Designing a minibinder for a Knr4/Smi1-like domain-containing protein

The target, a Knr4/Smi1-like domain-containing protein or one domain of it: MPLLNEIRTKIERDFHRQLPDIYFELLKFSNGFLFESGVVIYSPDEVFERNQTFEVQKYAEDYLAIGVDSGGISILIPFLGTGVFIVDQGSMDPNDMSKISDSLMNWFKAGCQI

The starting binder, 73 residues long: HMTERERKLKQFNLMRDEFVSVMKEVKDMSPNSEQYKILMEFMPAFQKIMRKTLKSVATDEEIQKLIDEANAQ

In silico complex, binder last:
């Protein structure tokens, strides 16, 4: 599949909303790698299924889960606005979320650390 | 069964292939576009992560050689 535009169209259709431009640029570097921080960023093929399985939008309606760490911590970005957030994947409670970066770019530059 | 070094090299090679693909993509972009600016900010950060991937299983010289080969496209 050579074109990310087709993948973007499918993902945004599945989620029924636009996702941030910066996220799709990050996905060009995401192929299920295990970063040294212990983080995996979901591939384009799995991000919707992962959000469905953990019922992310049911509990944290305004957030997209973009990855997970080795300890079961979900990594999320808002559909609108900026910032990177974490929550225990088993709870997915927005009241338990912590902001760990002001932006996806800054989080990535810091080495995808939690 | 795969050794830790073999596993990390496999990860590095996947990262390298994506880095090279992005390098080819940005060559055709306007430097004034937002997409270009975002990718040019991500690329050095991603290369740093590529280096870290091999840190425990390769020498700094070996890592630099692999990075130079990736940059040469």
């Amino acid at each position: 599949m050579p074109l990310l535009n087709e993948i973007r169209t499918k993902i945004e259709r599945d989620f029924h909303r636009q996702l941030p431009d910066i996220y799709f640029e990050l996905l060009k570097f995401s192929n299920g790698f295990l970063f040294e921080s212990g983080v995996v960023i979901y591939s384009p093929d799995e991000v919707f299924e992962r959000n469905q399985t953990f019922e992310v939008q049911k509990y944290a309606e305004d957030y997209l889960a973009i990855g997970v760490d080795s300890g079961g911590i979900s990594i999320l970005i808002p559909f609108l606005g900026t910032g990177v957030f974490i929550v225990d994947q088993g709870s997915m409670d927005p009241n338990d979320m912590s902001k760990i970066s002001d932006s996806l770019m800054n989080w990535f530059k810091a080495g995808c650390q939690i | 069964h795969m050794t830790e070094r073999e596993r990390k090299l496999k990860q590095f090679n996947l990262m390298r292939d994506e880095f090279v693909s992005v390098m080819k993509e940005v060559k055709d972009m306007s430097p004034n576009s937002e997409q270009y600016k975002i990718l040019m900010e991500f690329m050095p950060a991603f290369q740093k992560i590529m280096r870290k991937t091999l840190k425990s299983v390769a020498t700094d010289e070996e890592i630099q050689k692999l990075i130079d080969e990736a940059n040469a496209q």

The site on the target combines helical residues, including I22, E25, L26, K28, M105, F108 and K109, with a loop stretch running from F29 to E36. Helix 1 of the binder follows that loop, with L14, M15 and E18 against target F33, and K8 in a salt bridge with target E36. Helix 2 sets F42, F46 and I49 against a largely hydrophobic surface. Every structure and binding outcome here is computed, and none is measured.

Each candidate is built on the running best and compared with it, and every change is in the binder.

1. What does I38->K do to predicted affinity for the target? Result: It lowers it sharply. Binder I38 packs against target E25, so a lysine might seem a natural partner for that acid, yet no reliable complex emerges. The position probably needs compact, nonpolar packing more than an opposite charge.

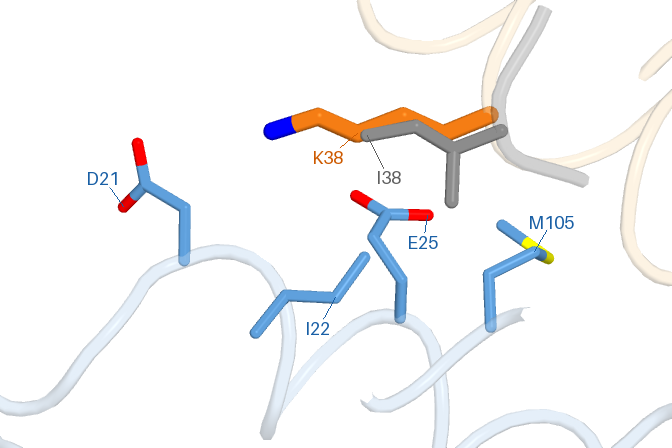
I38->K beside target D21, I22, E25 and M105, with the old side chain gray, the new one orange and target residues blue. Here and below, any dashes link polar atoms that lie close in one sampled model; the description keeps to bonds found in a majority of the models.

2. How would L39->V with E41->I change the binder's modelled engagement with the target? Result: It weakens engagement greatly, leaving no trustworthy pose. Binder L39 rests on target E25 and F29, while binder E41 lies against target M105 and forms a salt bridge with K109. Valine has less reach and isoleucine has no charge, so either change could be responsible.

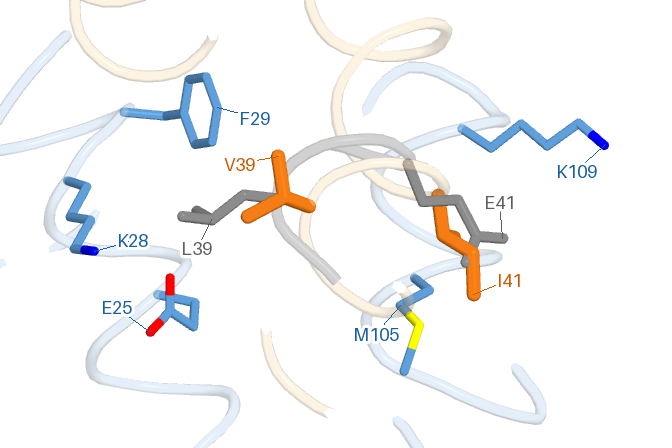
L39->V and E41->I with target E25, K28, F29, M105 and K109.

3. Is Q11->N predicted to harm or help the complex? Result: It helps. Binder Q11 only grazes target F33 and L34, whereas N11 makes a hydrogen bond to the L34 backbone. The shorter side chain seems to put its amide at the right distance from the loop. Binder I49 also gains contact with target G111, and this candidate becomes the running best.

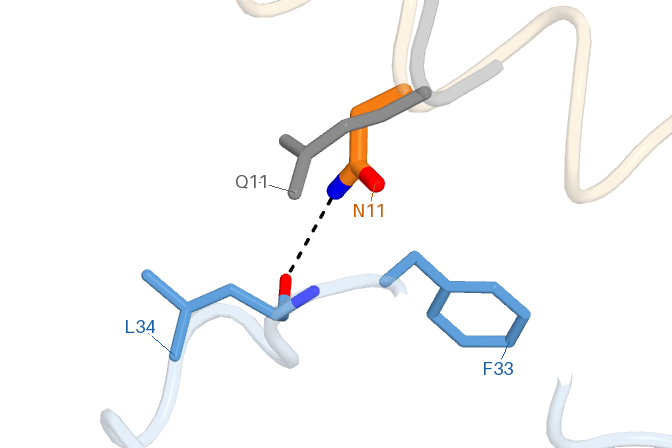
Q11->N next to target F33 and L34.

4. Is predicted binding enhanced by F42->M? Result: No, it is essentially unaltered. Binder F42 sits among target I22, E25, L26, F29, M105 and F108, and methionine keeps all of these except I22. A flexible hydrophobic chain can apparently stand in for the ring. The running best keeps F42.

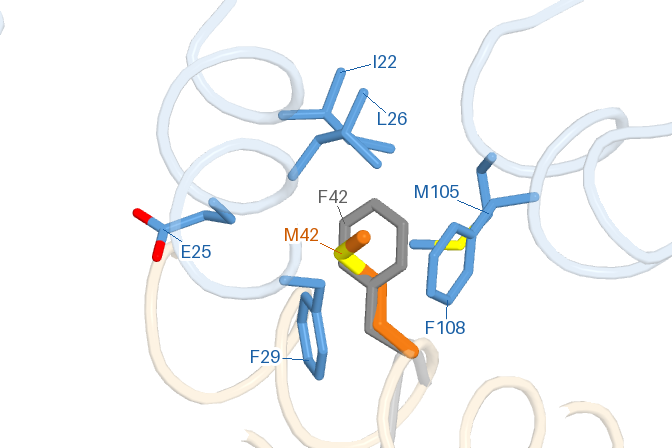
F42->M among target I22, E25, L26, F29, M105 and F108.

5. Would E18->P be expected to raise or lower binding? Result: Lower it, most likely. Binder E18 hydrogen-bonds to target N31, while proline gives up that bond and packs against F29 and N31. Binder N11 gains packing on target L34, but the K8 salt bridge to target E36 and the I49 contact with target G111 disappear. Those distant losses suggest that the binder sits differently in this candidate, which is set aside.

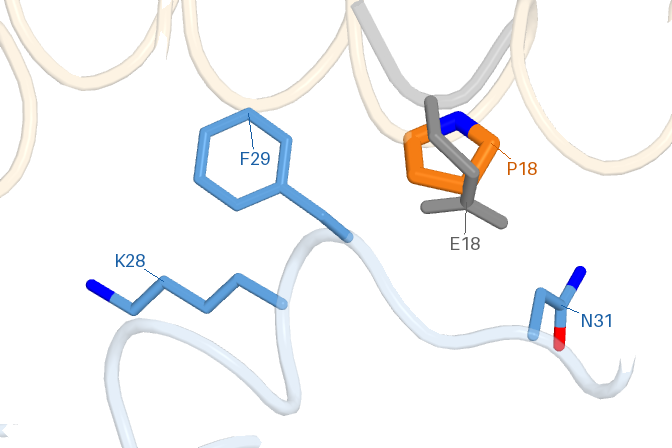
E18->P near target K28, F29 and N31.

6. What do E18->Q and M43->L together do to predicted affinity? Result: They leave it about the same. Binder Q18 keeps the hydrogen bond to target N31, adds one to the K28 backbone, and packs against K28 and F33. Binder L43 touches target F29 just as methionine does. The added contacts bring no clear gain, and neither change is carried forward from here.

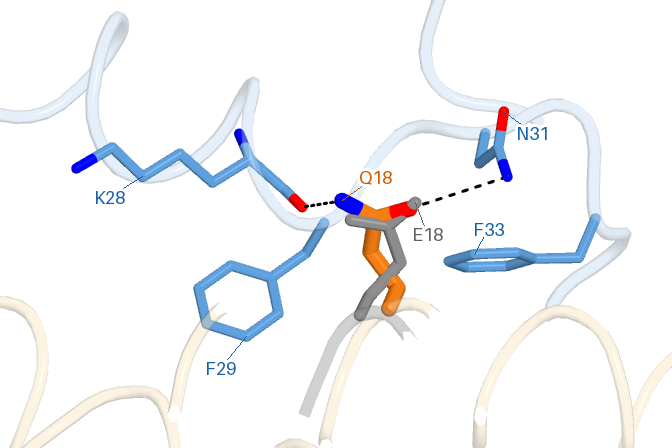
E18->Q with target K28, F29, N31 and F33.

7. How would V22->T with F42->W change modelled engagement? Result: It weakens engagement severely, and no dependable pose is found. Binder V22 packs against target F29, where threonine would bring a hydroxyl to a nonpolar contact. Tryptophan may be too bulky for the pocket that holds binder F42. The two effects cannot be separated.

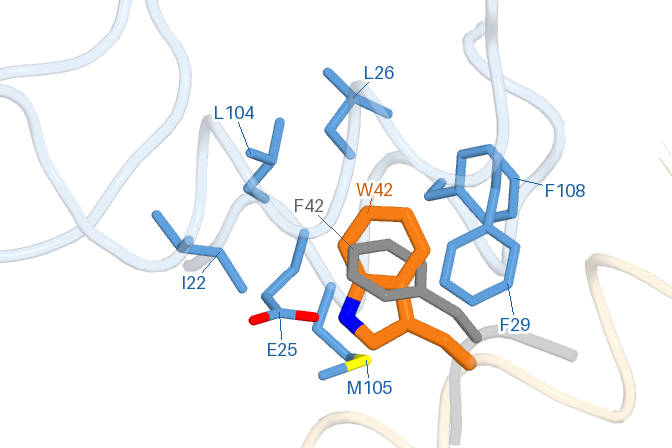
F42->W among target I22, E25, L26, F29, L104, M105 and F108.

8. Are I49->K and K52->R, taken together, predicted to harm or help the complex? Result: They harm it badly, and no convincing complex forms. Binder I49 lies against target F35, F108 and G111, while binder K52 merely brushes target E36 and Q113. Putting a charge against those rings is the likelier problem, although neither change is tested alone.

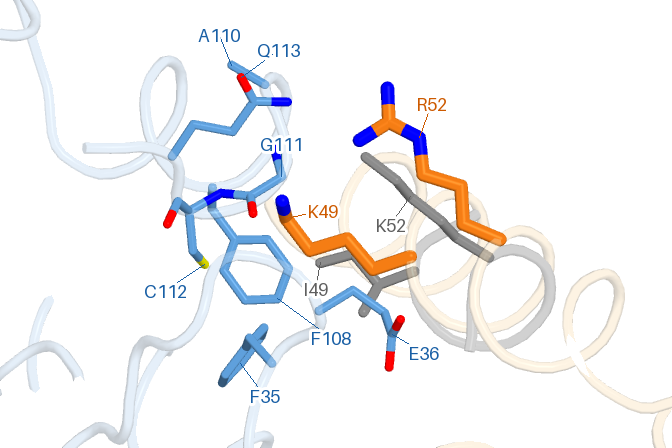
I49->K and K52->R, laid onto the earlier design's pose, with target F35, E36, F108, G111 and Q113.

9. Is predicted binding enhanced by F42->M with M43->L? Result: Yes, it is enhanced. Binder M42 again keeps the phenylalanine's partners apart from target I22, and L43 still meets target F29. Packing against target K28 shifts from binder E25 to binder V22 and L39, while binder I49 loses target F108. Neither change brings a gain in its earlier candidate, so the pair may fit better together, though the contacts do not show why. Both enter the running best.

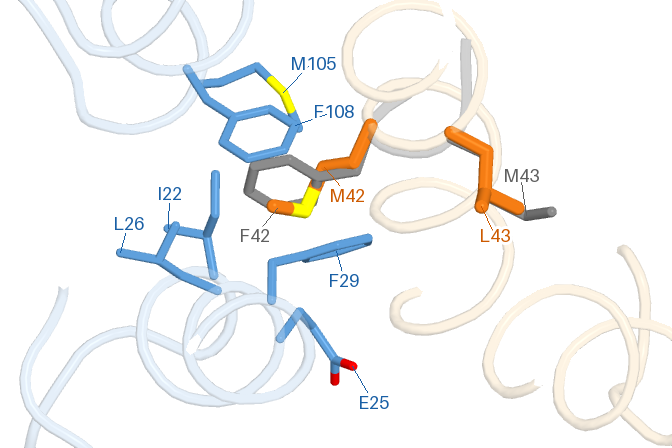
F42->M and M43->L with target I22, E25, L26, F29, M105 and F108.

10. Would Q35->H with F46->D be expected to raise or lower binding? Result: Lower it, and by a wide margin, with no credible pose. Binder Q35 hydrogen-bonds to target E25, and binder F46 nestles among target F29, F33, F35 and F108. Burying a small acid in that aromatic cluster is probably costly, and the histidine may also disturb the bond to E25.

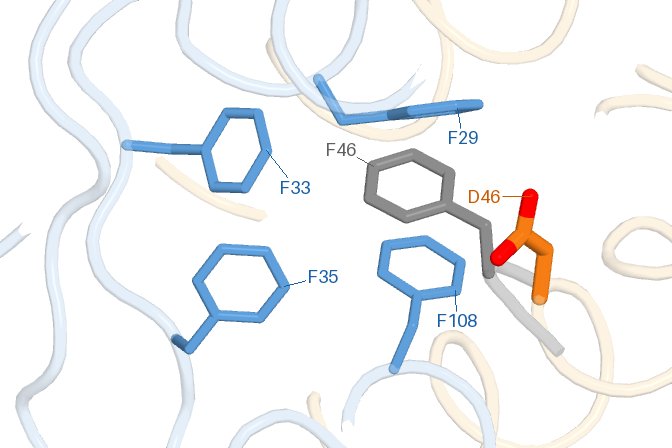
F46->D, laid onto the earlier design's pose, among target F29, F33, F35 and F108.

11. What do R16->K and E18->P together do to predicted affinity? Result: They raise it. Binder position 16 has no lasting target contact with either side chain. Binder P18 again trades the hydrogen bond to target N31 for packing on F29 and N31, but now the backbone of binder L14 bonds to N31. Binder L39 loses target K28. The contrast with candidate 5 suggests that proline's effect depends on its surroundings, which now include K16, M42 and L43. Both changes join the running best.

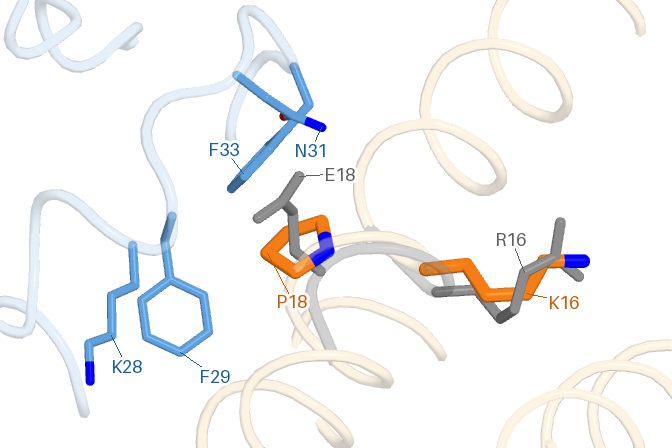
E18->P and R16->K, shown with target K28, F29, N31 and F33.

12. How would E34->N change modelled engagement? Result: It leaves engagement roughly unchanged. Binder E34 has only a glancing contact with target D21, and asparagine turns this into a hydrogen bond. At the exposed rim, such a bond may be worth little more than the bonds to water it replaces. The running best keeps E34.

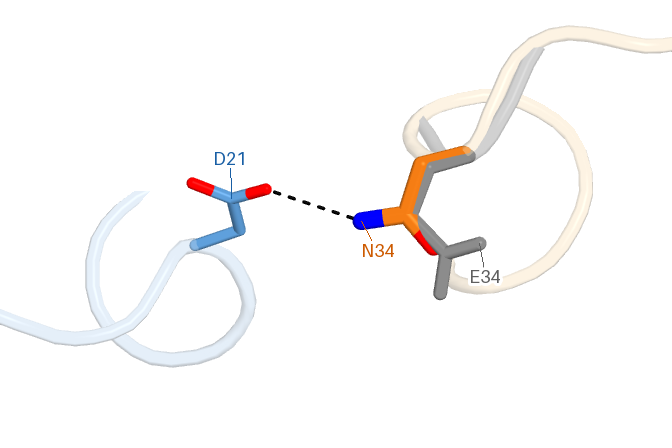
E34->N beside target D21.

13. Is P18->A with E34->P predicted to harm or help the complex? Result: It harms it. Binder A18 keeps target F29 but loses N31, and binder P34 makes no stable target contact. Although binder L43 regains target F29, the K8 salt bridge to target E36 and the Q35 hydrogen bond to target E25 both go. Proline may disturb its neighbor Q35, but the alanine could share the blame. Neither is kept.

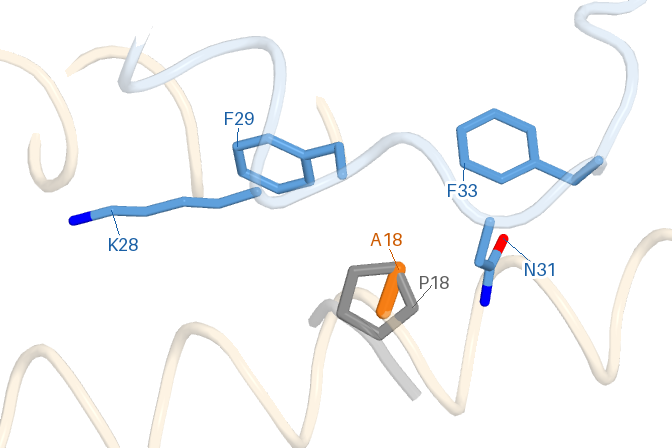
P18->A near target K28, F29, N31 and F33.

14. Is predicted binding enhanced by M15->E with T53->H? Result: No, it is greatly diminished. Binder E15 still packs against target F33 and even bonds to its backbone, while binder position 53 stays marginal, now skimming target F33 as well as E36. Binder L43 picks up target F29, but binder N11 loses its hold on target F33 and the L34 backbone, and K8 loses target E36. The new bond may come at the cost of how helix 1 sits along the loop.

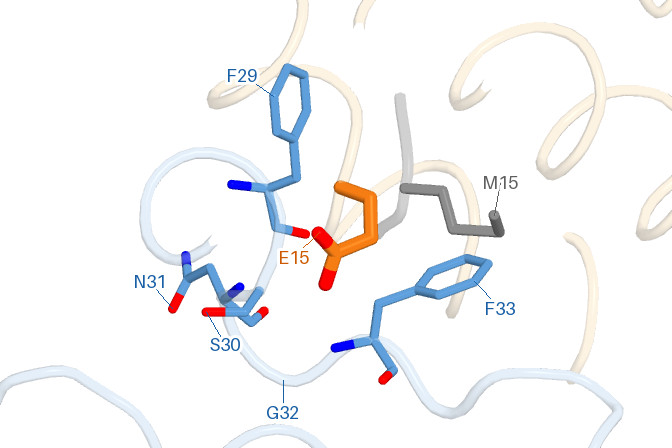
M15->E beside target F29, S30, N31, G32 and F33.

15. Would V22->F with E34->M be expected to raise or lower binding? Result: Lower it considerably, most likely. Binder V22 touches target K28 and F29, but phenylalanine keeps only K28, and binder M34 hardly reaches target D21. Binder M42 exchanges target L26 for I22, binder F46 loses target F33, and binder E25 comes close to the like charge of target E25. Despite a new contact between binder L14 and target N31, the pattern suggests that the large ring displaces the binder, though it is not tested alone.

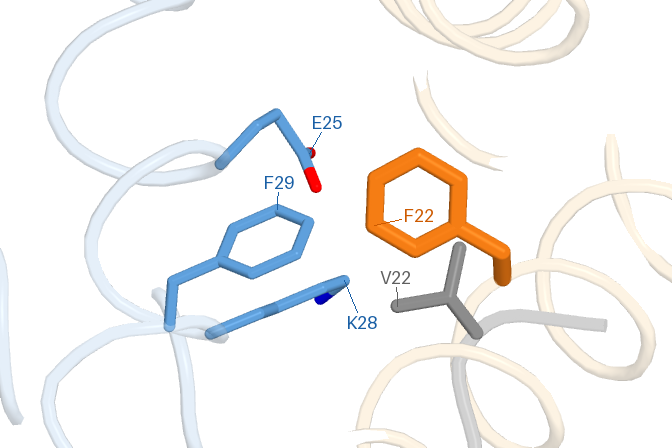
V22->F with target E25, K28 and F29.

16. What do L14->Y and M15->F together do to predicted affinity? Result: They lower it steeply. Both new rings pack against target F33, but the backbone bond from binder position 14 to target N31 is gone. Binder N11 lets go of target L34, and the K8 salt bridge to target E36 breaks. Binder L39 and L43 gain target F29, and I49 gains target F108, without making up the difference. The added bulk plausibly pushes helix 1 out of position.

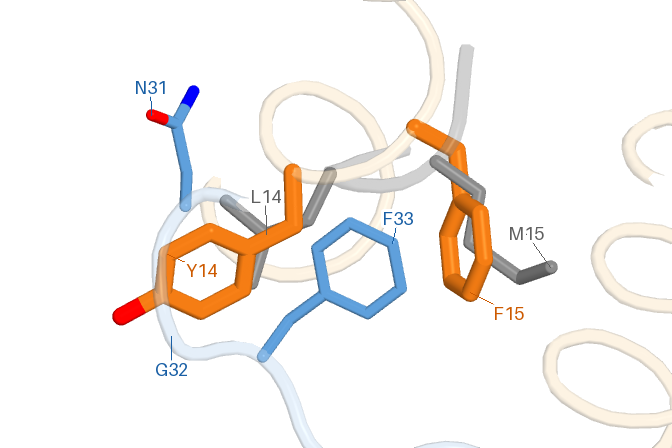
L14->Y and M15->F beside target N31, G32 and F33.

17. How would L14->D change modelled engagement? Result: It weakens engagement. Binder L14 packs against target F33 and bonds through its backbone to N31, whereas aspartate loses the bond and scarcely meets the ring. Binder N11 also loses its hydrogen bond and packing with target L34, although binder L43 gains target F29. Leucine's nonpolar contact seems to steady this stretch of helix, and the running best keeps it.

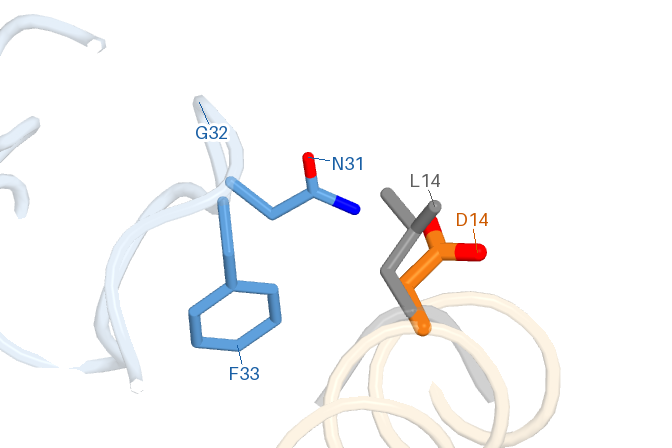
L14->D beside target N31, G32 and F33.

The best design overall is candidate 11, which carries Q11->N, R16->K, E18->P, F42->M and M43->L. It is predicted to bind far better than the start, with a confidently modelled interface.

Its sequence: HMTERERKLKNFNLMKDPFVSVMKEVKDMSPNSEQYKILMEMLPAFQKIMRKTLKSVATDEEIQKLIDEANAQ

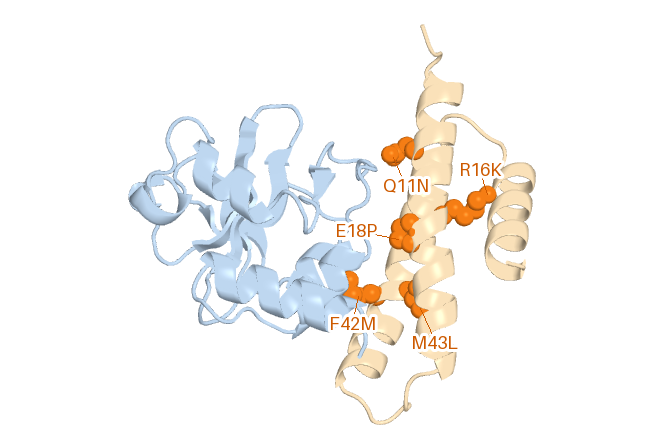
The whole final complex, with the target pale blue, the binder pale orange and side chains that differ from the start as orange spheres.

So what does this target want from a binder? On helix 2, the predictions favor hydrophobic side chains: isoleucine at 38, methionine at 42 paired with leucine at 43, phenylalanine at 46 and isoleucine at 49. These cover the surface formed by target I22, L26, F29, F33, F35, M105 and F108. Around them, the favored design keeps binder Q35 and L39 on target E25, binder E41 paired with target K109, and binder E25 paired with target K28.

On helix 1, the predictions favor a close fit to the loop: K8 reaching target E36, a short amide at 11 bonding to the target L34 backbone, L14 and M15 against target F33, and a small nonpolar residue at 22 against target K28 and F29. Proline at 18 is favored only alongside the other final changes.

They disfavor charge at binder positions 14 and 38. With less certainty, because those changes come in pairs, they also disfavor charge at 15, 46 and 49, aromatic rings at 14, 15 and 22, and tryptophan at 42. An extra hydrogen bond at the rim is not enough by itself to improve predicted binding.